Substitutions in a minibinder against a Glomeromycetes protein kinase

The target was a protein kinase domain-containing protein from Glomeromycetes.

Target sequence: MQNEIKIYKVLTNIQGKYIPKLVCYGHYEGGMSFIIGTTLVGTTLGDHITEQQKTKAIEALKAIHDHGVLHNDVRKENILINDNGNVHIIDFGMASLEDLKKKRKSFNRELLELSRLLDYYTM

Starting binder sequence: MELKPKLRKKPGYFVLDIALTNESKGEGFEGKVYFKEKDEEKVKRKAENIVRALRRQIKKDPDVSFIELRELAGEVLN

Predicted structure:
């Protein structure tokens, strides 16, 4: 979706820190198809994560939310950890721009969803 | 260079995920090709054609870049 490119641009200030860097994109078939390319920033969560990794993941989602972006696809496959202990959130294909004040419940619900997901892997 | 393709179905569209890793250089790229086409079999054929073109390019030059991925997708889809 062209939406994911827009989301990466909205999140420019956190590219390379909490989300991948946007590298390239292209549109084809009159807009029926498109490509997005980003840096590969780690591997998905393993069977266990540390409390520090949980904290970093929540920090990353909060940074995304601070830019008015709701991820809409929070799952372990979309959370990447690298050897440096950094956590990045990926896959903004379902993401949306929302008004922080009008959608506060939605943003808070997404943070709770992430927290519950991560608690499952810290045991 | 290793290539790991995966086709996913989403509400209203399809996504071809492409992971490219160069272990000797410690580099990696993740590509996604989005398809608005509703016919799943047509999407599978397009995805297979893109993957096949990528595998041929990797055999010729293991240092494939995202510029080449974009160009190869354009050749297959247009």
């Amino acid at each position: 979706m062209q939406n994911e490119i827009k989301i990466y641009k909205v999140l420019t200030n956190i590219q390379g820190k909490y989300i991948p860097k946007l590298v390239c994109y292209g549109h084809y078939e009159g807009g029926m198809s498109f490509i997005i390319g980003t840096t590969l920033v780690g591997t998905t969560l393993g069977d266990h994560i540390t409390e520090q990794q949980k904290t970093k993941a929540i920090e990353a989602l909060k940074a995304i939310h601070d830019h008015g972006v709701l991820h809409n696809d929070v799952r372990k496959e979309n959370i990447l950890i690298n050897d440096n202990g950094n956590v990045h959130i990926i896959d903004f294909g379902m993401a949306s721009l929302e008004d922080l004040k009008k959608k506060r419940k939605s943003f808070n619900r997404e943070l709770l969803e992430l927290s519950r997901l991560l608690d499952y892997y810290t045991m | 260079m290793e290539l790991k393709p995966k086709l996913r179905k989403k509400p209203g569209y399809f996504v071809l995920d492409i992971a490219l890793t160069n272990e000797s250089k410690g580099e990696g790229f993740e590509g996604k090709v989005y398809f608005k086409e509703k016919d799943e079999e047509k999407v599978k054929r397009k995805a297979e054609n893109i993957v096949r073109a990528l595998r041929r390019q990797i055999k010729k030059d293991p240092d494939v870049s995202f510029i080449e991925l974009r160009e190869l997708a354009g050749e297959v889809l247009n």

Every structure and binding outcome described here was predicted by computation, not measured.

1. The substitution p.Lys36Gln changed a binder loop residue that lay against target Met32 and shared a backbone hydrogen bond with it. The design ranked about level with the starting binder, which remained the running best. Glutamine preserved both interactions, suggesting that neither needed a positive charge.

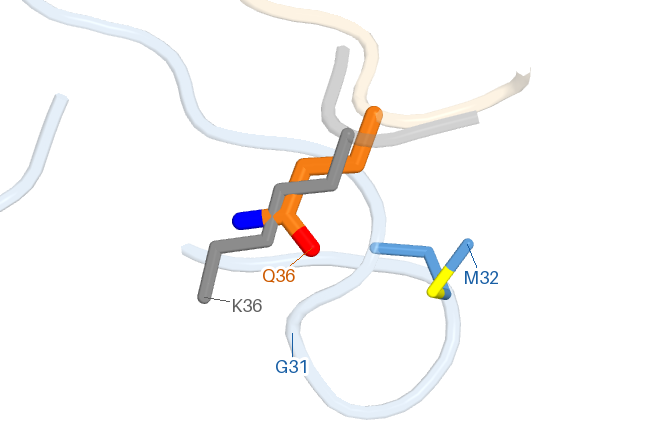
The p.Lys36Gln site beside target Gly31 and Met32, with the old side chain gray, the new one orange and target residues blue. Throughout, dashed lines are the polar contacts of just the one model drawn; the discussion ignores those that don't recur across predictions.

2. In p.Gly28Ala + p.Leu77Met, the binder's third strand lost a glycine whose backbone bonded to target Leu40, and its second helix lost a leucine touching target Tyr28 and Glu29. The pair ranked worse and was dropped. Ala28 added packing against Leu40, and Met77 reached further, to target Ser33 and Ile35, but binder Leu69 lost Ile35. Additional contacts alone evidently did not ensure a better fit.

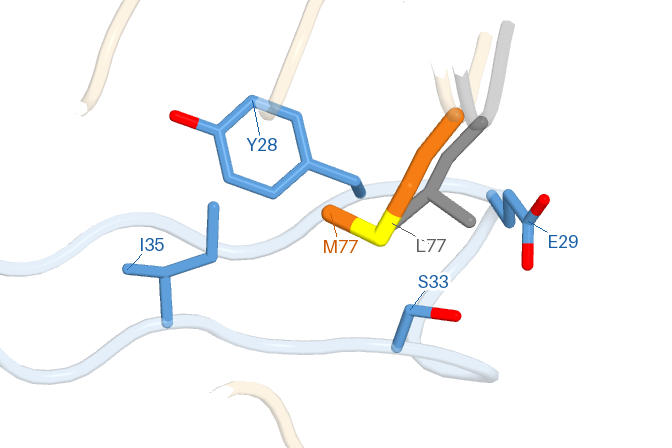
The p.Leu77Met site with target Tyr28, Glu29, Ser33 and Ile35.

3. The design p.Tyr13Pro + p.Gly31Asn altered the binder's second strand, where tyrosine grazed target Met94, and its third, where glycine brushed target Ile36 and Gly37. A large predicted loss followed, and the binder could not be placed reliably. Proline lacks a backbone amide hydrogen and may have disrupted the strand, although the asparagine could also have contributed.

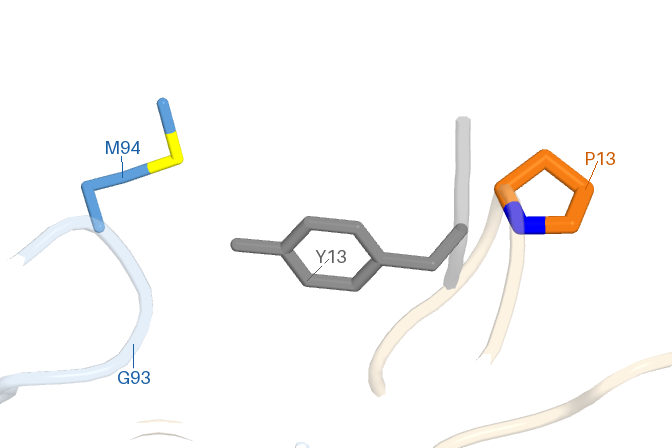
The p.Tyr13Pro variant overlaid on the earlier pose, near target Gly93 and Met94.

4. Next came p.Tyr34Val + p.Leu69Met. Binder Tyr34, in the third strand, contacted target Met1, Phe34 and Ile36 and hydrogen-bonded to Glu4 and the Phe34 backbone; binder Leu69, in the second helix, rested on target Ile35. The design ranked far lower, with no dependable binding arrangement. Packing may have suffered at either site, and the effects could not be separated.

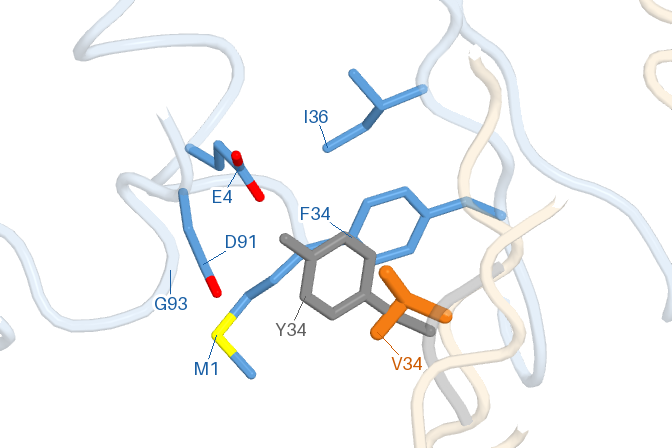
The p.Tyr34Val site with target Met1, Glu4, Phe34 and Ile36.

5. Both substitutions in p.Arg70Thr + p.Gly74Met lay in the binder's second helix. Arg70 lay along target Tyr25 and Gly26 and made a backbone hydrogen bond to Tyr28, which Gly74 only skimmed. The design was predicted to bind more weakly, and its placement was uncertain. Threonine may have been too short to cover this surface, or methionine too large for the glycine's space.

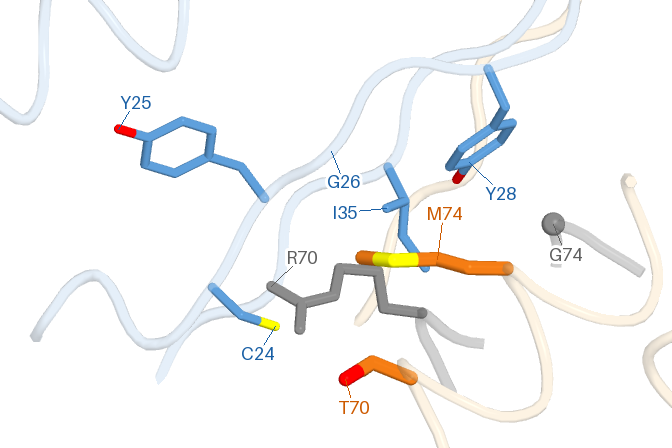
The p.Arg70Thr + p.Gly74Met sites near target Tyr25, Gly26 and Tyr28.

6. With p.Arg8Asn + p.Leu69Glu, the binder changed a first-strand arginine that formed a salt bridge with target Asp91, along with the leucine on target Ile35. It ranked far worse, and no trustworthy complex emerged. Removing a complementary charge and putting an acid beside a hydrophobic residue were both plausible causes.

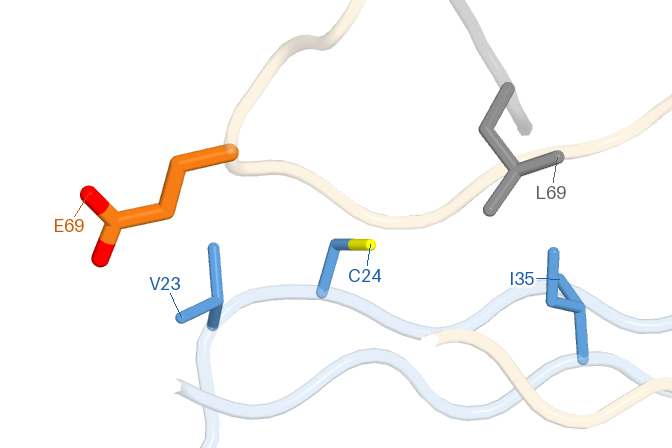
The p.Leu69Glu variant overlaid on the earlier pose, near target Val23, Cys24 and Ile35.

7. The design p.Gly28Ser + p.Arg70Tyr replaced the binder glycine paired with target Leu40 and the arginine spanning target Tyr25, Gly26 and Tyr28. It ranked better and became the running best. Ser28 kept the backbone bond and added packing on Leu40. Tyr70 nestled against target Cys24, Tyr25, Tyr28 and Ile35, hydrogen-bonding to Tyr28 and the backbone of Tyr25 and Gly26. Binder Phe29, Ile67 and Leu77 also gained contacts, while Leu69 lost Ile35. A ring bearing a hydroxyl probably suited this mixture of nonpolar surface and exposed backbone, though the serine's share was unknown.

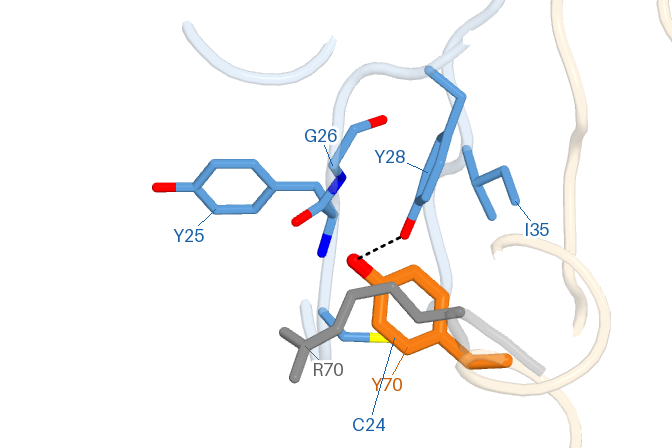
The p.Arg70Tyr site with target Cys24, Tyr25, Gly26, Tyr28 and Ile35.

8. The binder's third strand received p.Phe29Ser + p.Lys32Trp. Phe29 touched target Val23 and Thr39, while Lys32 formed salt bridges with target Glu4 and Asp91 and met Ile36 through side chain and backbone. The result was a predicted loss. Ser29 bonded to the target Thr38 backbone, and Trp32 contacted Pro20, Ile36, Thr38 and Ile90. These additions apparently did not repay the lost Lys32 salt bridges and the packing surrendered by binder Phe29 and Phe66.

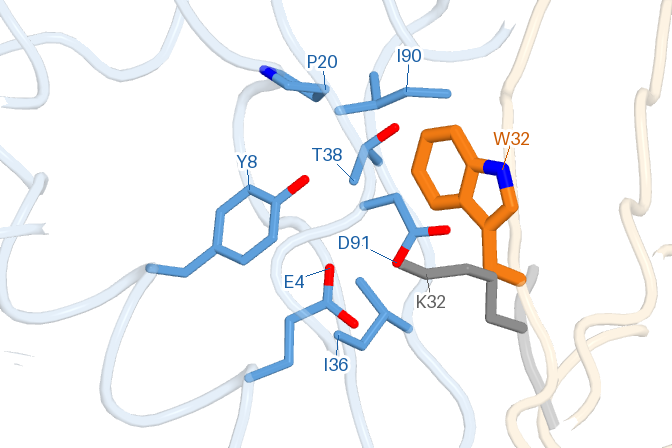
The p.Lys32Trp site with target Glu4, Pro20, Ile36, Thr38, Ile90 and Asp91.

9. In p.Phe66Met + p.Leu77Trp, the binder's second helix changed where it met target Val23, Cys24 and Gly37 through Phe66, and Tyr28, Glu29 and Ile35 through Leu77. This design ranked far lower and had no reliable docking position. Methionine may have filled the flat ring's space poorly, or tryptophan may have crowded the leucine's site.

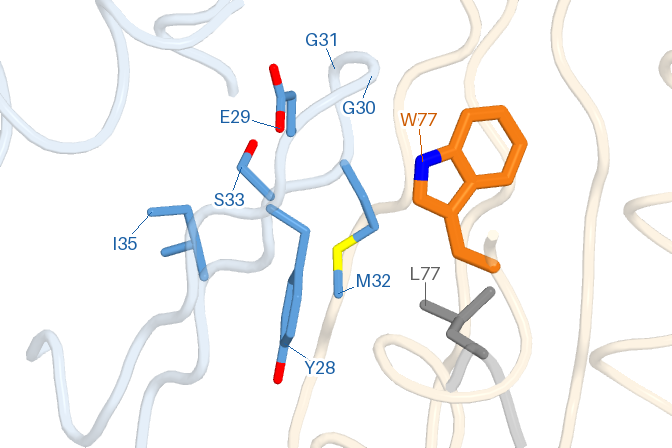
The p.Leu77Trp site with target Tyr28, Glu29, Ser33 and Ile35.

10. The pair p.Glu37Asp + p.Gly74Asp involved marginal contacts: binder loop residue Glu37 with target Met32, and binder Gly74 with target Tyr28 and Ile35. The predicted loss was large, leaving the complex poorly defined. As in design 5, a side chain at position 74 may have obstructed the helix's close approach, though neither design isolated that effect.

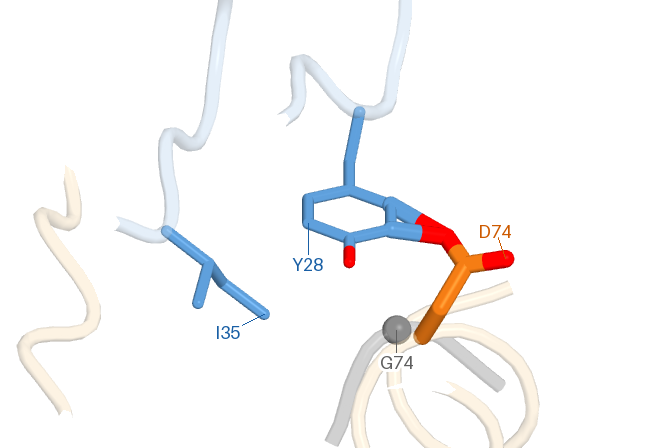
The p.Gly74Asp site near target Tyr28 and Ile35.

11. The single substitution p.Glu30Leu affected a third-strand binder residue that bonded to the target Thr38 backbone and leaned on Leu40. The design was predicted to bind more tightly and became the running best, retaining Ser28 and Tyr70. Its contacts were unchanged. The likely advantage was chemical, since leucine offered target Leu40 a hydrophobic neighbor in place of a charged one.

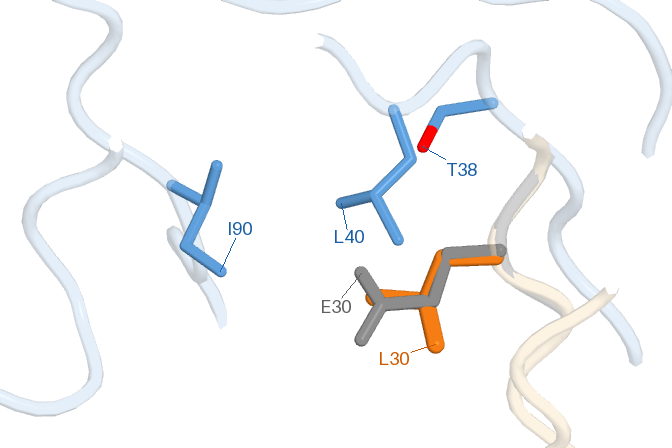
The p.Glu30Leu site with target Thr38, Leu40 and Ile90.

12. In p.Glu37Leu + p.Tyr70Asp, the binder exchanged the glutamate grazing target Met32 and the tyrosine seated among target Cys24, Tyr25, Gly26, Tyr28 and Ile35. It ranked far worse, without a credible pose. Short, charged aspartate probably could not replace the ring's packing and hydrogen bonds, although an effect of Leu37 was not excluded.

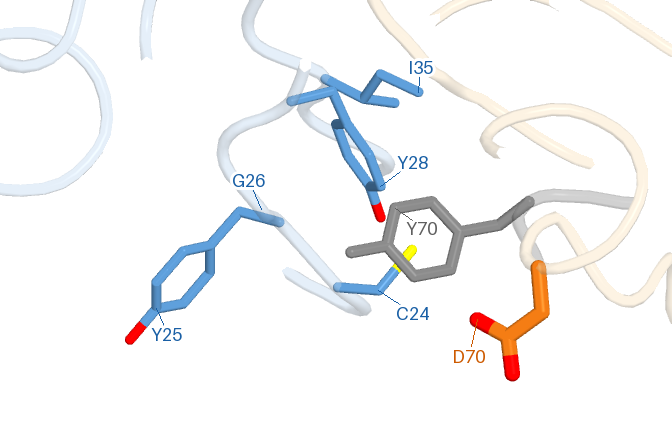
The p.Tyr70Asp variant overlaid on the earlier pose, with target Cys24, Tyr25, Gly26, Tyr28 and Ile35.

13. The substitution p.Phe29Tyr added a hydroxyl to the binder ring touching target Val23 and Thr39. The ranking was essentially unchanged, so design 11 stood. Tyrosine kept the same partners, and its hydroxyl appeared to add nothing useful.

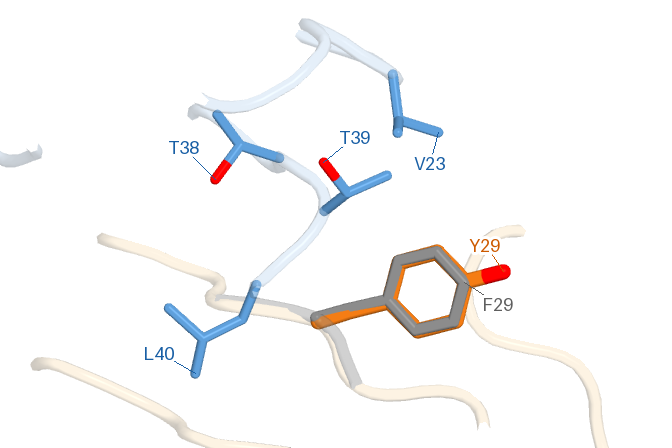
The p.Phe29Tyr site with target Val23, Thr38, Thr39 and Leu40.

14. With p.Leu77Arg, a charged residue replaced the binder leucine lying against target Tyr28, Glu29 and Ile35. The design was predicted to bind much more weakly. Arg77 made no persistent target contact, even with Glu29, and binder Tyr70 and Ile67 lost their holds on target Tyr28 and Cys24, respectively. Binder Lys10 gained a salt bridge to target Asp73, but to little avail. Leucine's compact hydrophobic side chain probably helped seat the helix.

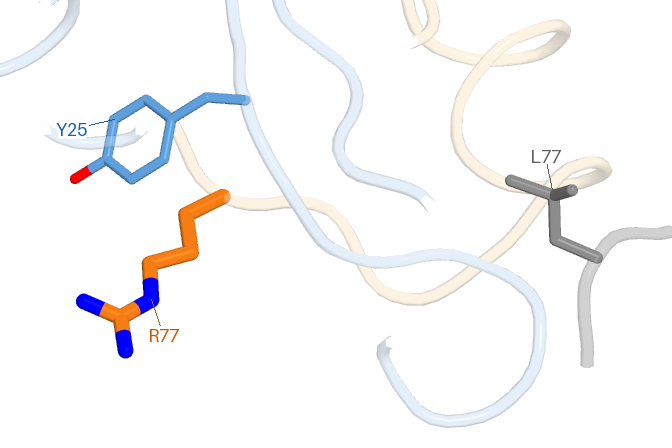
The p.Leu77Arg site near target Tyr25, with the old binder overlaid on the new pose.

15. The design p.Gly31Ile + p.Tyr34Ser revisited the binder's third strand, where Gly31 skimmed target Ile36 and Gly37, and Tyr34 engaged target Met1, Glu4, Phe34 and Ile36. It ranked higher and became the running best. Ile31 only brushed target Ile35 and Ile36. Ser34 retained Met1, Phe34 and the backbone bond but gave up Glu4 and Ile36. Binder Lys10 gained a salt bridge with target Asp73, packed against Met94 and escaped the like charge of Arg75, while binder Tyr70 lost packing on target Tyr28. Isoleucine's preference for strands or the improved surroundings of Lys10 may have helped, but neither substitution could be credited alone.

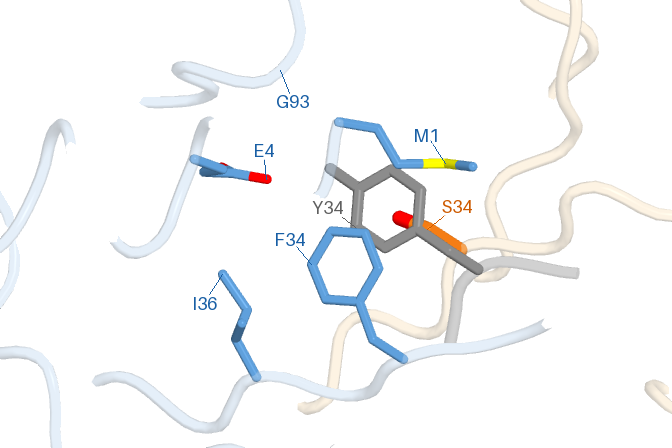
The p.Tyr34Ser site with target Met1, Glu4, Phe34 and Ile36.

16. The substitution p.Ile67Val shortened a second-helix binder residue in light contact with target Val23 and Cys24. Predicted binding hardly moved, and design 15 remained the running best. Valine grazed only Val23, suggesting that the missing methyl group had contributed little.

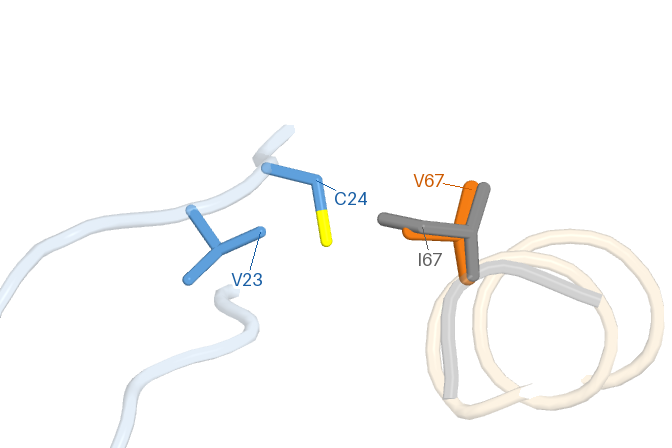
The p.Ile67Val site near target Val23 and Cys24.

17. In p.Phe29Tyr + p.Glu37Pro, the binder changed the ring against target Thr39 and the loop residue skimming target Met32. The design ranked about the same and was not retained. Tyr29 kept Thr39, while Pro37 had no lasting target contact. Binder Lys10 lost packing on target Met94, as did binder Leu77 on target Glu29, so these contacts seemed dispensable.

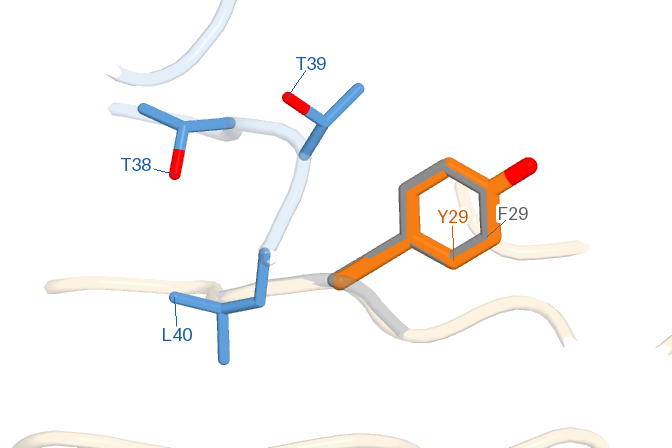
The p.Phe29Tyr site with target Thr38, Thr39 and Leu40.

18. The pair p.Ala19Arg + p.Phe29Tyr combined changes at a second-strand binder alanine just reaching target Leu40 and at the ring on target Thr39. There was no clear predicted gain or loss, and the running best stayed. Arg19 lay against Leu40 and Tyr29 against Thr39, while binder Lys10 again lost target Met94. The added packing was apparently of little net value.

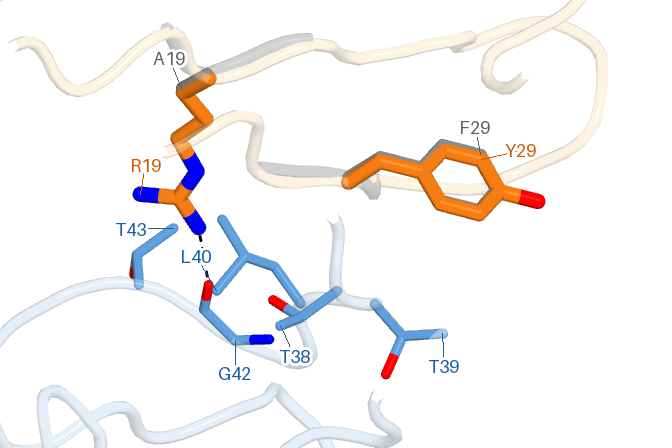
The p.Ala19Arg + p.Phe29Tyr sites near target Thr38, Thr39 and Leu40.

19. The design p.Ser34Arg + p.Phe35Met altered third-strand binder neighbors: Ser34 touched target Met1 and Phe34, and Phe35 grazed Met1, Met32 and Ser33. It ranked level with the running best and was not kept. Arg34 retained only the backbone bond to Phe34, and Met35 brushed Met32 and Ser33. Binder Tyr70 regained packing on target Tyr28, while binder Lys10, Tyr13 and Lys46 lost some. Backbone pairing probably mattered more at position 34 than side-chain packing.

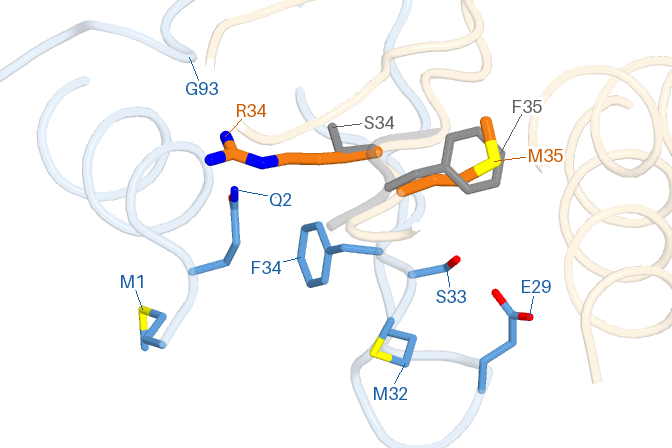
The p.Ser34Arg + p.Phe35Met sites near target Met1, Met32, Ser33 and Phe34.

Design 15 was the best overall, carrying p.Gly28Ser + p.Glu30Leu + p.Gly31Ile + p.Tyr34Ser + p.Arg70Tyr. It ranked far better than the starting binder, and its interface was predicted with confidence.

Final binder sequence: MELKPKLRKKPGYFVLDIALTNESKGESFLIKVSFKEKDEEKVKRKAENIVRALRRQIKKDPDVSFIELYELAGEVLN

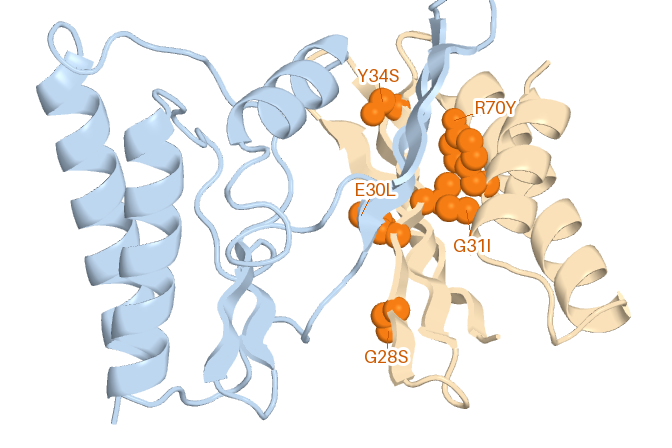
The final complex, with the target pale blue, the binder pale orange and side chains differing from the start as orange spheres.

The predictions favored a binder whose third strand and following loop paired with the target backbone, joining binder positions 28, 30, 32, 34 and 36 to target Leu40, Thr38, Ile36, Phe34 and Met32, respectively. Hydrophobic leucine outperformed glutamate at binder position 30, and either phenylalanine or tyrosine served at 29. The best design also had serine at 28 and 34 and isoleucine at 31, each introduced as part of a pair. Its Arg8, Lys10 and Lys32 supplied positive charges for target Glu4, Asp73 and Asp91.

On the binder's second helix, the predictions favored Phe66 against target Val23 and Cys24, Tyr70 for both packing and hydrogen bonds around target Tyr25 to Tyr28, and Leu77 beside target Tyr28 and Ile35. The clearest thing to avoid was arginine at binder position 77. Paired substitutions also cautioned, less conclusively, against short polar residues at 70, replacing Leu69 or Gly74, proline in the second strand, and removing the charges at 8 and 32.